Q: The target is a DUF4926 domain-containing protein from Acidobacteriota: MMNLQHVENLFRRFKGEEVTVKTISGGVYDGVVGEITNDYVSLAIKSDEGETDRVFILLHTIESVLPLEKV

The starting binder is a nanobody, numbered sequentially along its chain: QVQLAESGGGLVQAGGSLRLSCAASGRPFSTLNMGWFRQAPGKERDFVAGIKILSESTYYADSVKGRFTITRDNYKNTLYLQMDSLKPEDTAVYYCKGIFRPLDGFERVNVWGQGTLVTVSS

The predicted pose of the binder on its target:
Amino acid sequence: MMNLQHVENLFRRFKGEEVTVKTISGGVYDGVVGEITNDYVSLAIKSDEGETDRVFILLHTIESVLPLEKV
Amino acid sequence: QVQLAESGGGLVQAGGSLRLSCAASGRPFSTLNMGWFRQAPGKERDFVAGIKILSESTYYADSVKGRFTITRDNYKNTLYLQMDSLKPEDTAVYYCKGIFRPLDGFERVNVWGQGTLVTVSS
């Protein structure tokens, strides 16, 4: 059984922050951390047309998370 | 490669205004963060203003708050710095900096422009 508590706790520290998430399937998402549950995290992202959208990423599919530093 | 090109520098009287531009171009990329730095003669390069693109959060050095405004035009992929109430101590070479993610990768690249000279005379 996969223990996702550390992943969930990590995202709770980044709530409201900009991150880049890479999934095991190779997807890459730049967005602002929103809702965090024991199963998923949501990111507010920009669509190709520049509109704000949302993606829900299952925690067990996450390979890497990179928070955005100030310039 | 991603490249940055500044423009809009020049000579201006104290109390005057100037607008700097920074155009980003190159391979397909996602823009994450952009900002302005400046370097006066004999000094280290100092932060001036920044913007996080996705959240549109802006932040400024204390020395320029209320006088300088950073903005971005997403359609033109251009960063601006509006500089008002200029003082002789604002004289410096102004550099644009960006943090980008090439769309074919996860890793970020930090890119600097060539700089544009701003001279504020008393």

A: Structures and outcomes alike are computed, not measured, with each effect drawn from comparing predicted interfaces.

Q: Does mutating the binder with N33L and R101N give tighter binding?

A: No; predicted binding is far weaker, with no reliable pose. In CDR1, N33 hydrogen-bonds to the backbone of target E69, while CDR3's R101 forms a salt bridge with target D30. Leucine cannot make that bond and asparagine has no charge, so either loss could matter.

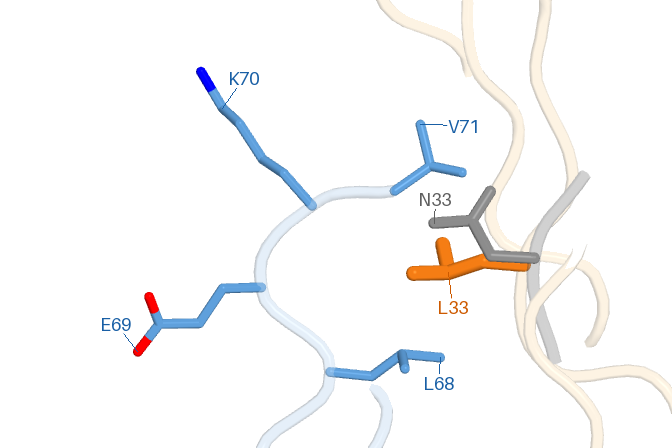
N33L near target L68, E69 and V71, with the old side chain gray, the new one orange and target residues blue. In every panel, a dashed line is a polar contact in that particular model; the text goes by what most predictions agree on, which may be fewer bonds.

Q: Do R101A and F106S make this a better binder?

A: No, a far worse one in prediction, without a dependable pose. Both shrink CDR3 side chains, removing the salt bridge and the ring that rests on target T20, K22, V28 and L66.

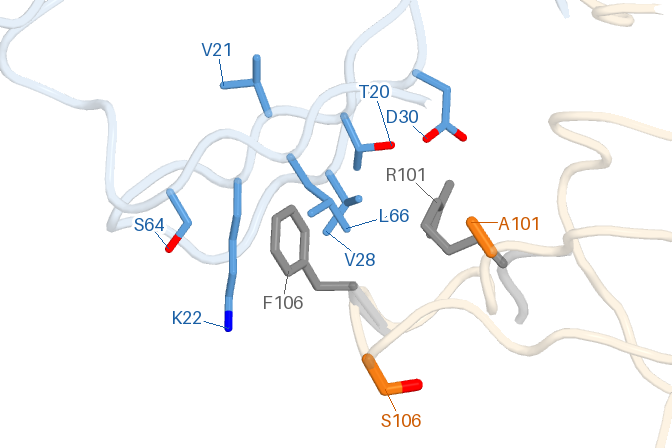
R101A and F106S, overlaid on the earlier pose, near target T20, V28, D30 and L66.

Q: Would I regret ordering L54F with R101F?

A: Probably; modelled binding gets far worse and the pose is uncertain. CDR2's L54 lies against target E18, D30, G31 and K46, where a ring may fit poorly. Losing R101's charge again is also suspect.

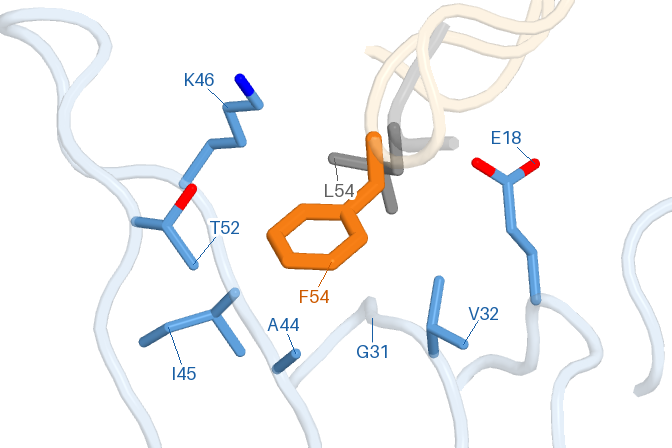
L54F near target E18, G31 and K46.

Q: Does the M34V, Y59D variant bind more tightly than the running best?

A: No; computed binding is weaker. M34 and its replacement only graze target V71. CDR2's Y59 contacts target K70 and V71 and hydrogen-bonds to the latter's backbone; aspartate offers just a salt bridge to K70. The binder shifts, and its S30 and L32 lose target D30.

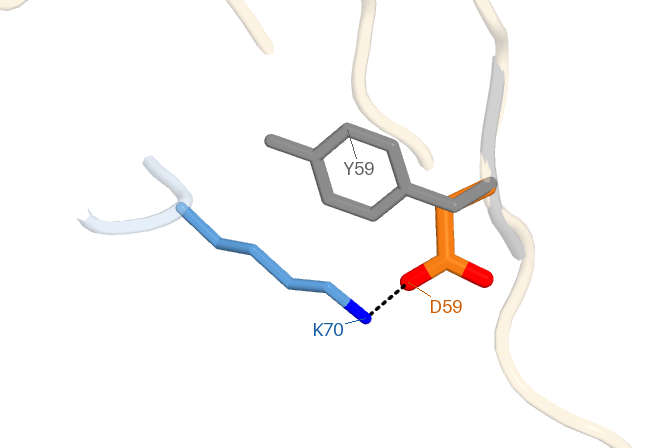
Y59D near target K70, with the old binder overlaid on the new pose.

Q: Do L32N and L54F improve the binder?

A: No, the prediction is worse. CDR1's L32 touches target D30 and L68, but asparagine keeps only L68. F54 adds a backbone hydrogen bond to target E18 yet loses G31 and K46, so reduced packing may be the cost.

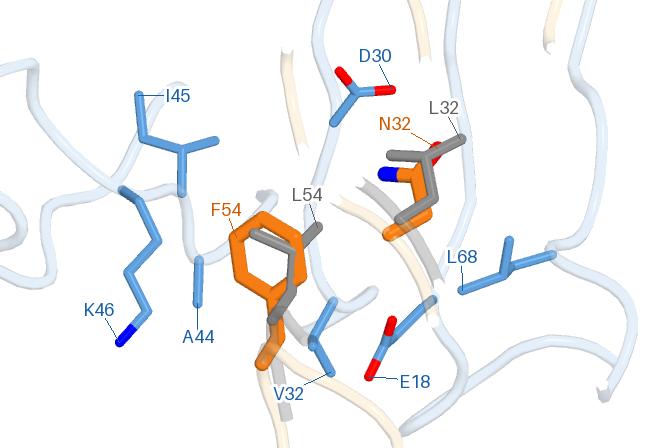
L32N and L54F near target E18, D30, K46 and L68.

Q: Would I regret S30P with G50N?

A: Probably; predicted binding falls sharply, and no convincing pose emerges. Proline cannot reproduce binder S30's hydrogen bond to target D30, and asparagine may crowd the spot where G50 skims target V71.

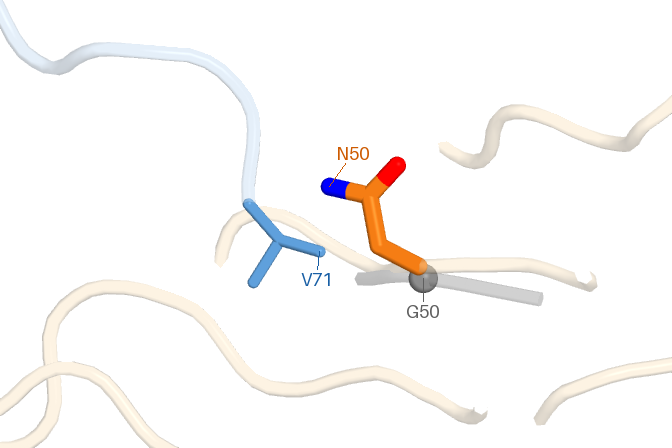
G50N near target V71.

Q: Do L32I and Y59G tighten binding?

A: No; it is modelled as far weaker, with no trustworthy pose. Glycine removes the tyrosine's grip on target K70 and V71, while isoleucine changes the shape presented to target D30 and L68.

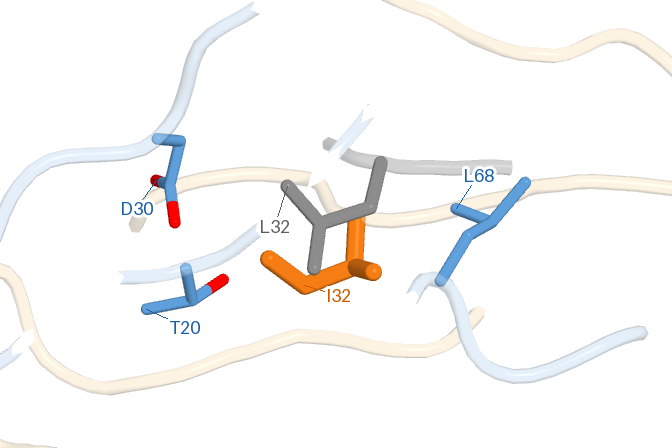
L32I near target T20, D30 and L68.

Q: Do I53K and F106Y make a better binder?

A: No, a worse one by prediction. I53 hardly reaches target E18, whereas lysine pairs with target D30. But the pose moves, binder S30 and L32 lose D30, and Y106 only brushes target G26 and V28, giving up phenylalanine's broad contact.

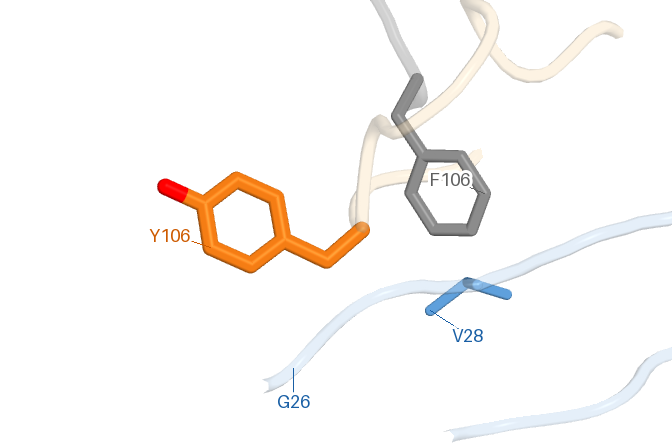
F106Y near target G26 and V28, with the old binder overlaid on the new pose.

Q: Is L54K with S55N an order I'd regret?

A: Probably; computed binding worsens. K54 hydrogen-bonds to target E18 and the K46 backbone but stops covering D30 and G31. N55 trades serine's two hydrogen bonds with E18 for one to the target G16 backbone. The new bonds apparently don't compensate.

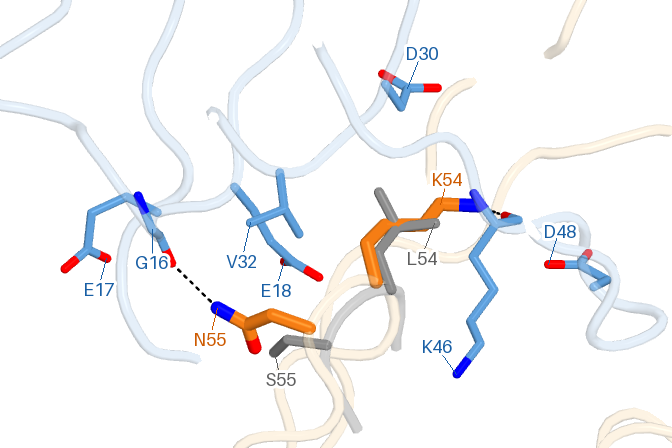
L54K and S55N near target G16, E18, D30 and K46.

Q: Does S30R with M34V bind more tightly?

A: No; predicted binding is weaker and the pose unresolved. Arginine replaces a hydrogen-bond partner of target D30, and valine alters a residue that scarcely meets the target. The contacts don't explain the decline.

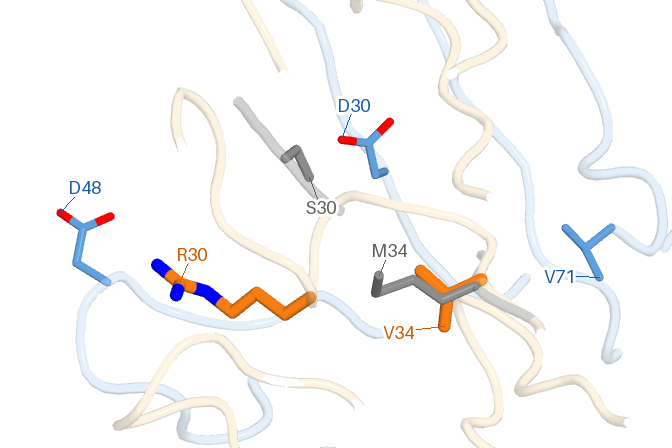
S30R and M34V, overlaid on the earlier pose, near target D30, D48 and V71.

Q: Do S30R and R108Y make a better binder?

A: Yes, in the prediction they do, and this becomes the running best. R30 turns the hydrogen bond with target D30 into a salt bridge. In CDR3, Y108 keeps arginine's hydrogen bonds to target T20 and the L66 backbone. It loses the one to P67 but extends packing from L66 and L68 to T20 and P67. A ring plausibly suits this largely nonpolar patch, though either mutation could drive the gain.

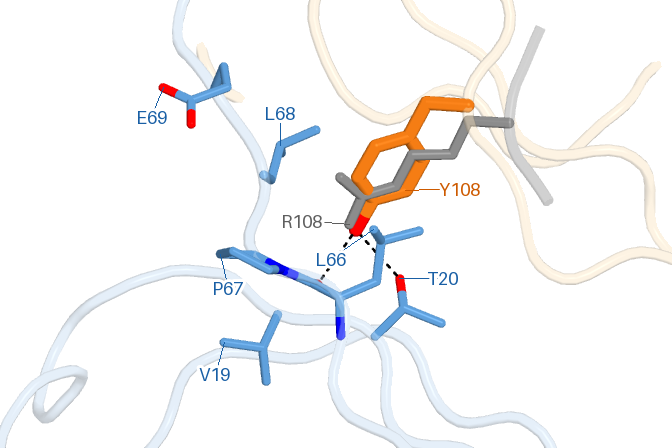
R108Y near target T20, L66, P67 and L68.

Q: Would I regret adding G50N and F106K?

A: Probably; modelled binding gets far worse, without a credible pose. F106 now spans target T20 to K22 and S64 to L66. Lysine removes that ring and brings positive charge near K22, while N50 may again cause crowding.

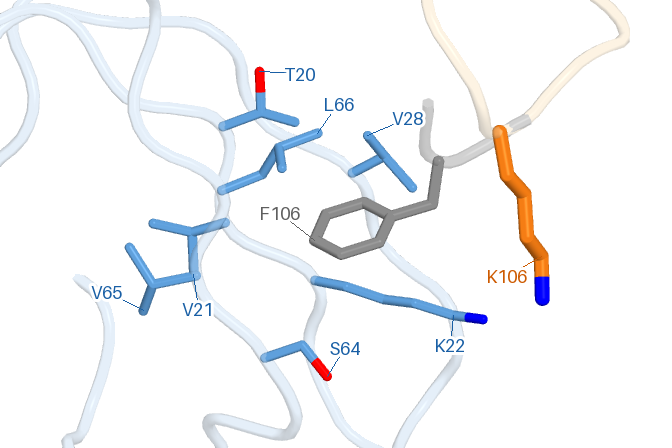
F106K, overlaid on the earlier pose, near target T20, K22 and L66.

Q: Do E56G and Y108Q bind more tightly than the running best?

A: No; computed binding is weaker. Glycine erases the salt bridge from CDR2's E56 to target K46. Q108 hydrogen-bonds to the backbone of target P67 and E69 but abandons T20. Either loss could be responsible.

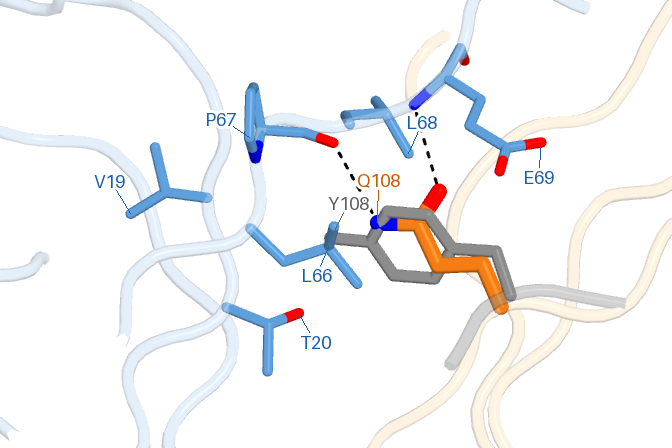
Y108Q near target T20, L66, P67 and E69.

Q: Do K52Q and I53M improve the binder?

A: Yes, they are predicted to, and both join the running best. In CDR2, Q52 touches target E18 and K70 as lysine did, and M53 remains peripheral. Removing a positive charge beside K70 may help, but the contacts show no clear cause; some packing elsewhere even disappears.

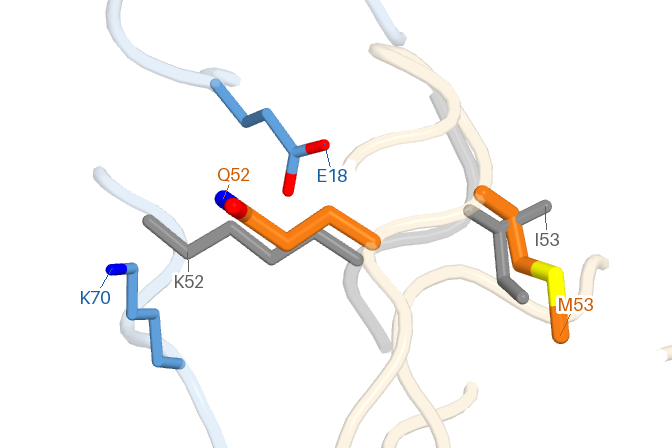
K52Q and I53M near target E18 and K70.

Q: Would I regret M53R with Y59W?

A: Probably; expected binding drops steeply and the pose is doubtful. Arginine adds charge at the interface's edge, and tryptophan lacks tyrosine's hydroxyl, the likely link to the target V71 backbone.

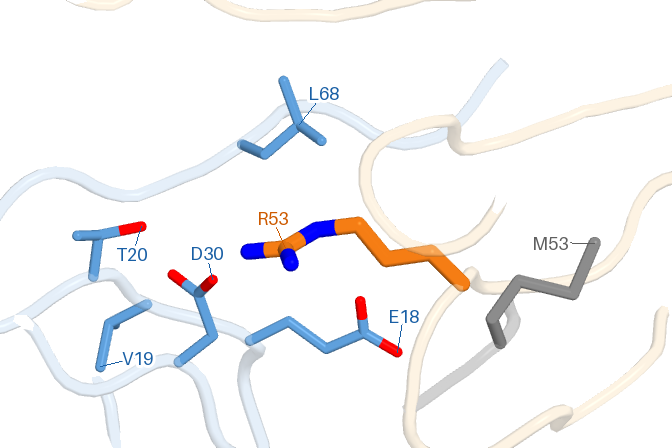
M53R near target E18, T20 and D30.

Q: Do G35V and F106W give tighter binding?

A: No; it is predicted to be far weaker, with no settled pose. Both add bulk, one where G35 grazes target V71, the other against target T20, K22, S64 and L66. Either site may lack room.

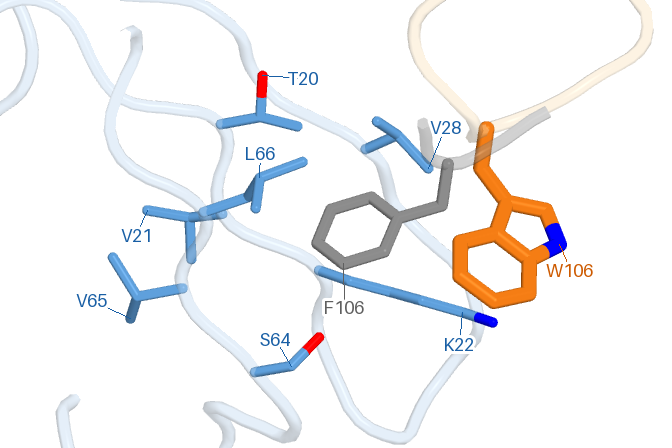
F106W near target T20, K22, S64 and L66.

Q: Do R30S and I99L make a better binder?

A: No, a far worse one as modelled. Serine keeps a hydrogen bond to target D30 but surrenders the salt bridge and a bond to the target K46 backbone. CDR3's I99 touches target L68 and V71; leucine keeps only L68, and binder Y59 loses its bond to V71. This fits R30 being useful, without isolating it.

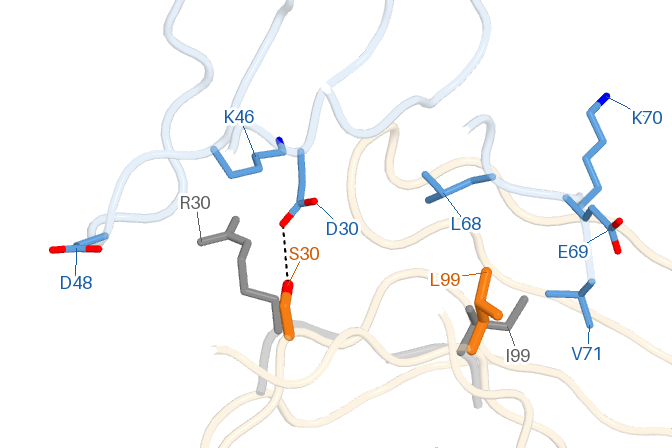
R30S and I99L near target D30, K46, L68 and V71.

Q: Would I regret Y59H with I99M?

A: Probably; predicted binding gets worse. Histidine still touches target K70 but misses the V71 backbone bond. Methionine keeps target V71 while exchanging L68 for E69, a less natural partner for a nonpolar side chain.

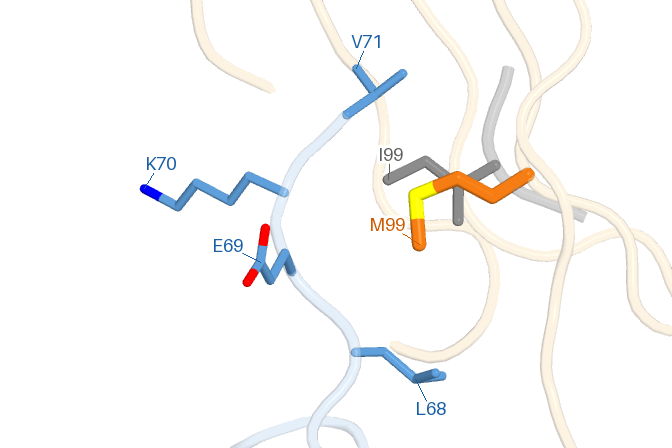
I99M near target L68, E69 and V71.

Q: Does the P28G, S55A variant bind more tightly than the running best?

A: Yes, it is predicted to, and both mutations stay. Binder position 28 has no lasting target contact either way, though glycine may loosen CDR1. A55 retains the backbone hydrogen bond to target E18 and replaces the hydroxyl's bond with packing, while binder N33 gains a bond to E18. Neither mutation can take sole credit.

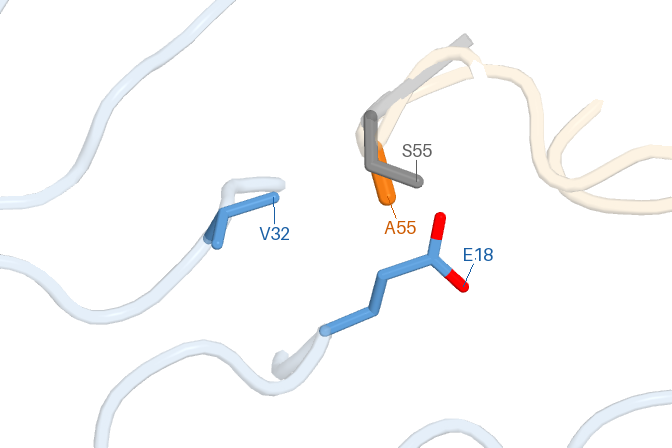
S55A near target E18 and V32.

Q: Which design is best overall?

A: The one carrying P28G, S30R, K52Q, I53M, S55A and R108Y. It is predicted to bind far better than the start, with a confidently modelled interface: QVQLAESGGGLVQAGGSLRLSCAASGRGFRTLNMGWFRQAPGKERDFVAGIQMLAESTYYADSVKGRFTITRDNYKNTLYLQMDSLKPEDTAVYYCKGIFRPLDGFEYVNVWGQGTLVTVSS

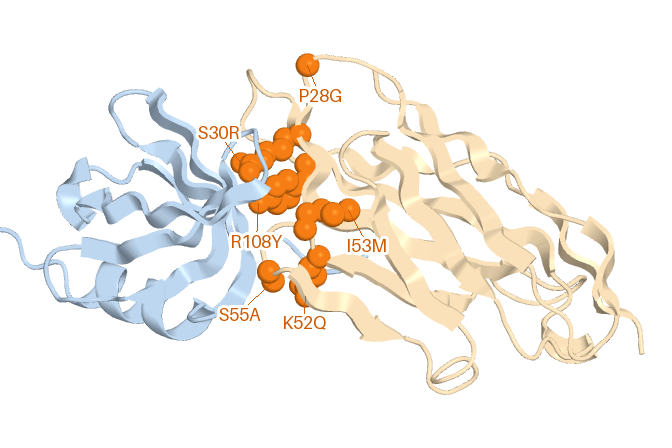
The final complex, with the target pale blue, the binder pale orange and side chains that differ from the start as orange spheres.

Q: What does this target want from a binder?

A: The predictions favor opposite charges at two sites: binder R30 and R101 at target D30, and binder E56 at target K46. They favor rings over the strands bearing target T20 and L66, namely binder F106 and Y108, and aliphatic packing from binder L32 and I99 around target L68. Target E18 takes hydrogen bonds from binder N33, Q52 and the backbone of L54 and A55. Binder Y59 holds the target's tail at K70 and V71.

They argue against replacing R101, F106, Y59, L54, L32 or I99, and against enlarging G35 or G50. Because every step pairs two mutations, these preferences are inferences rather than isolated effects.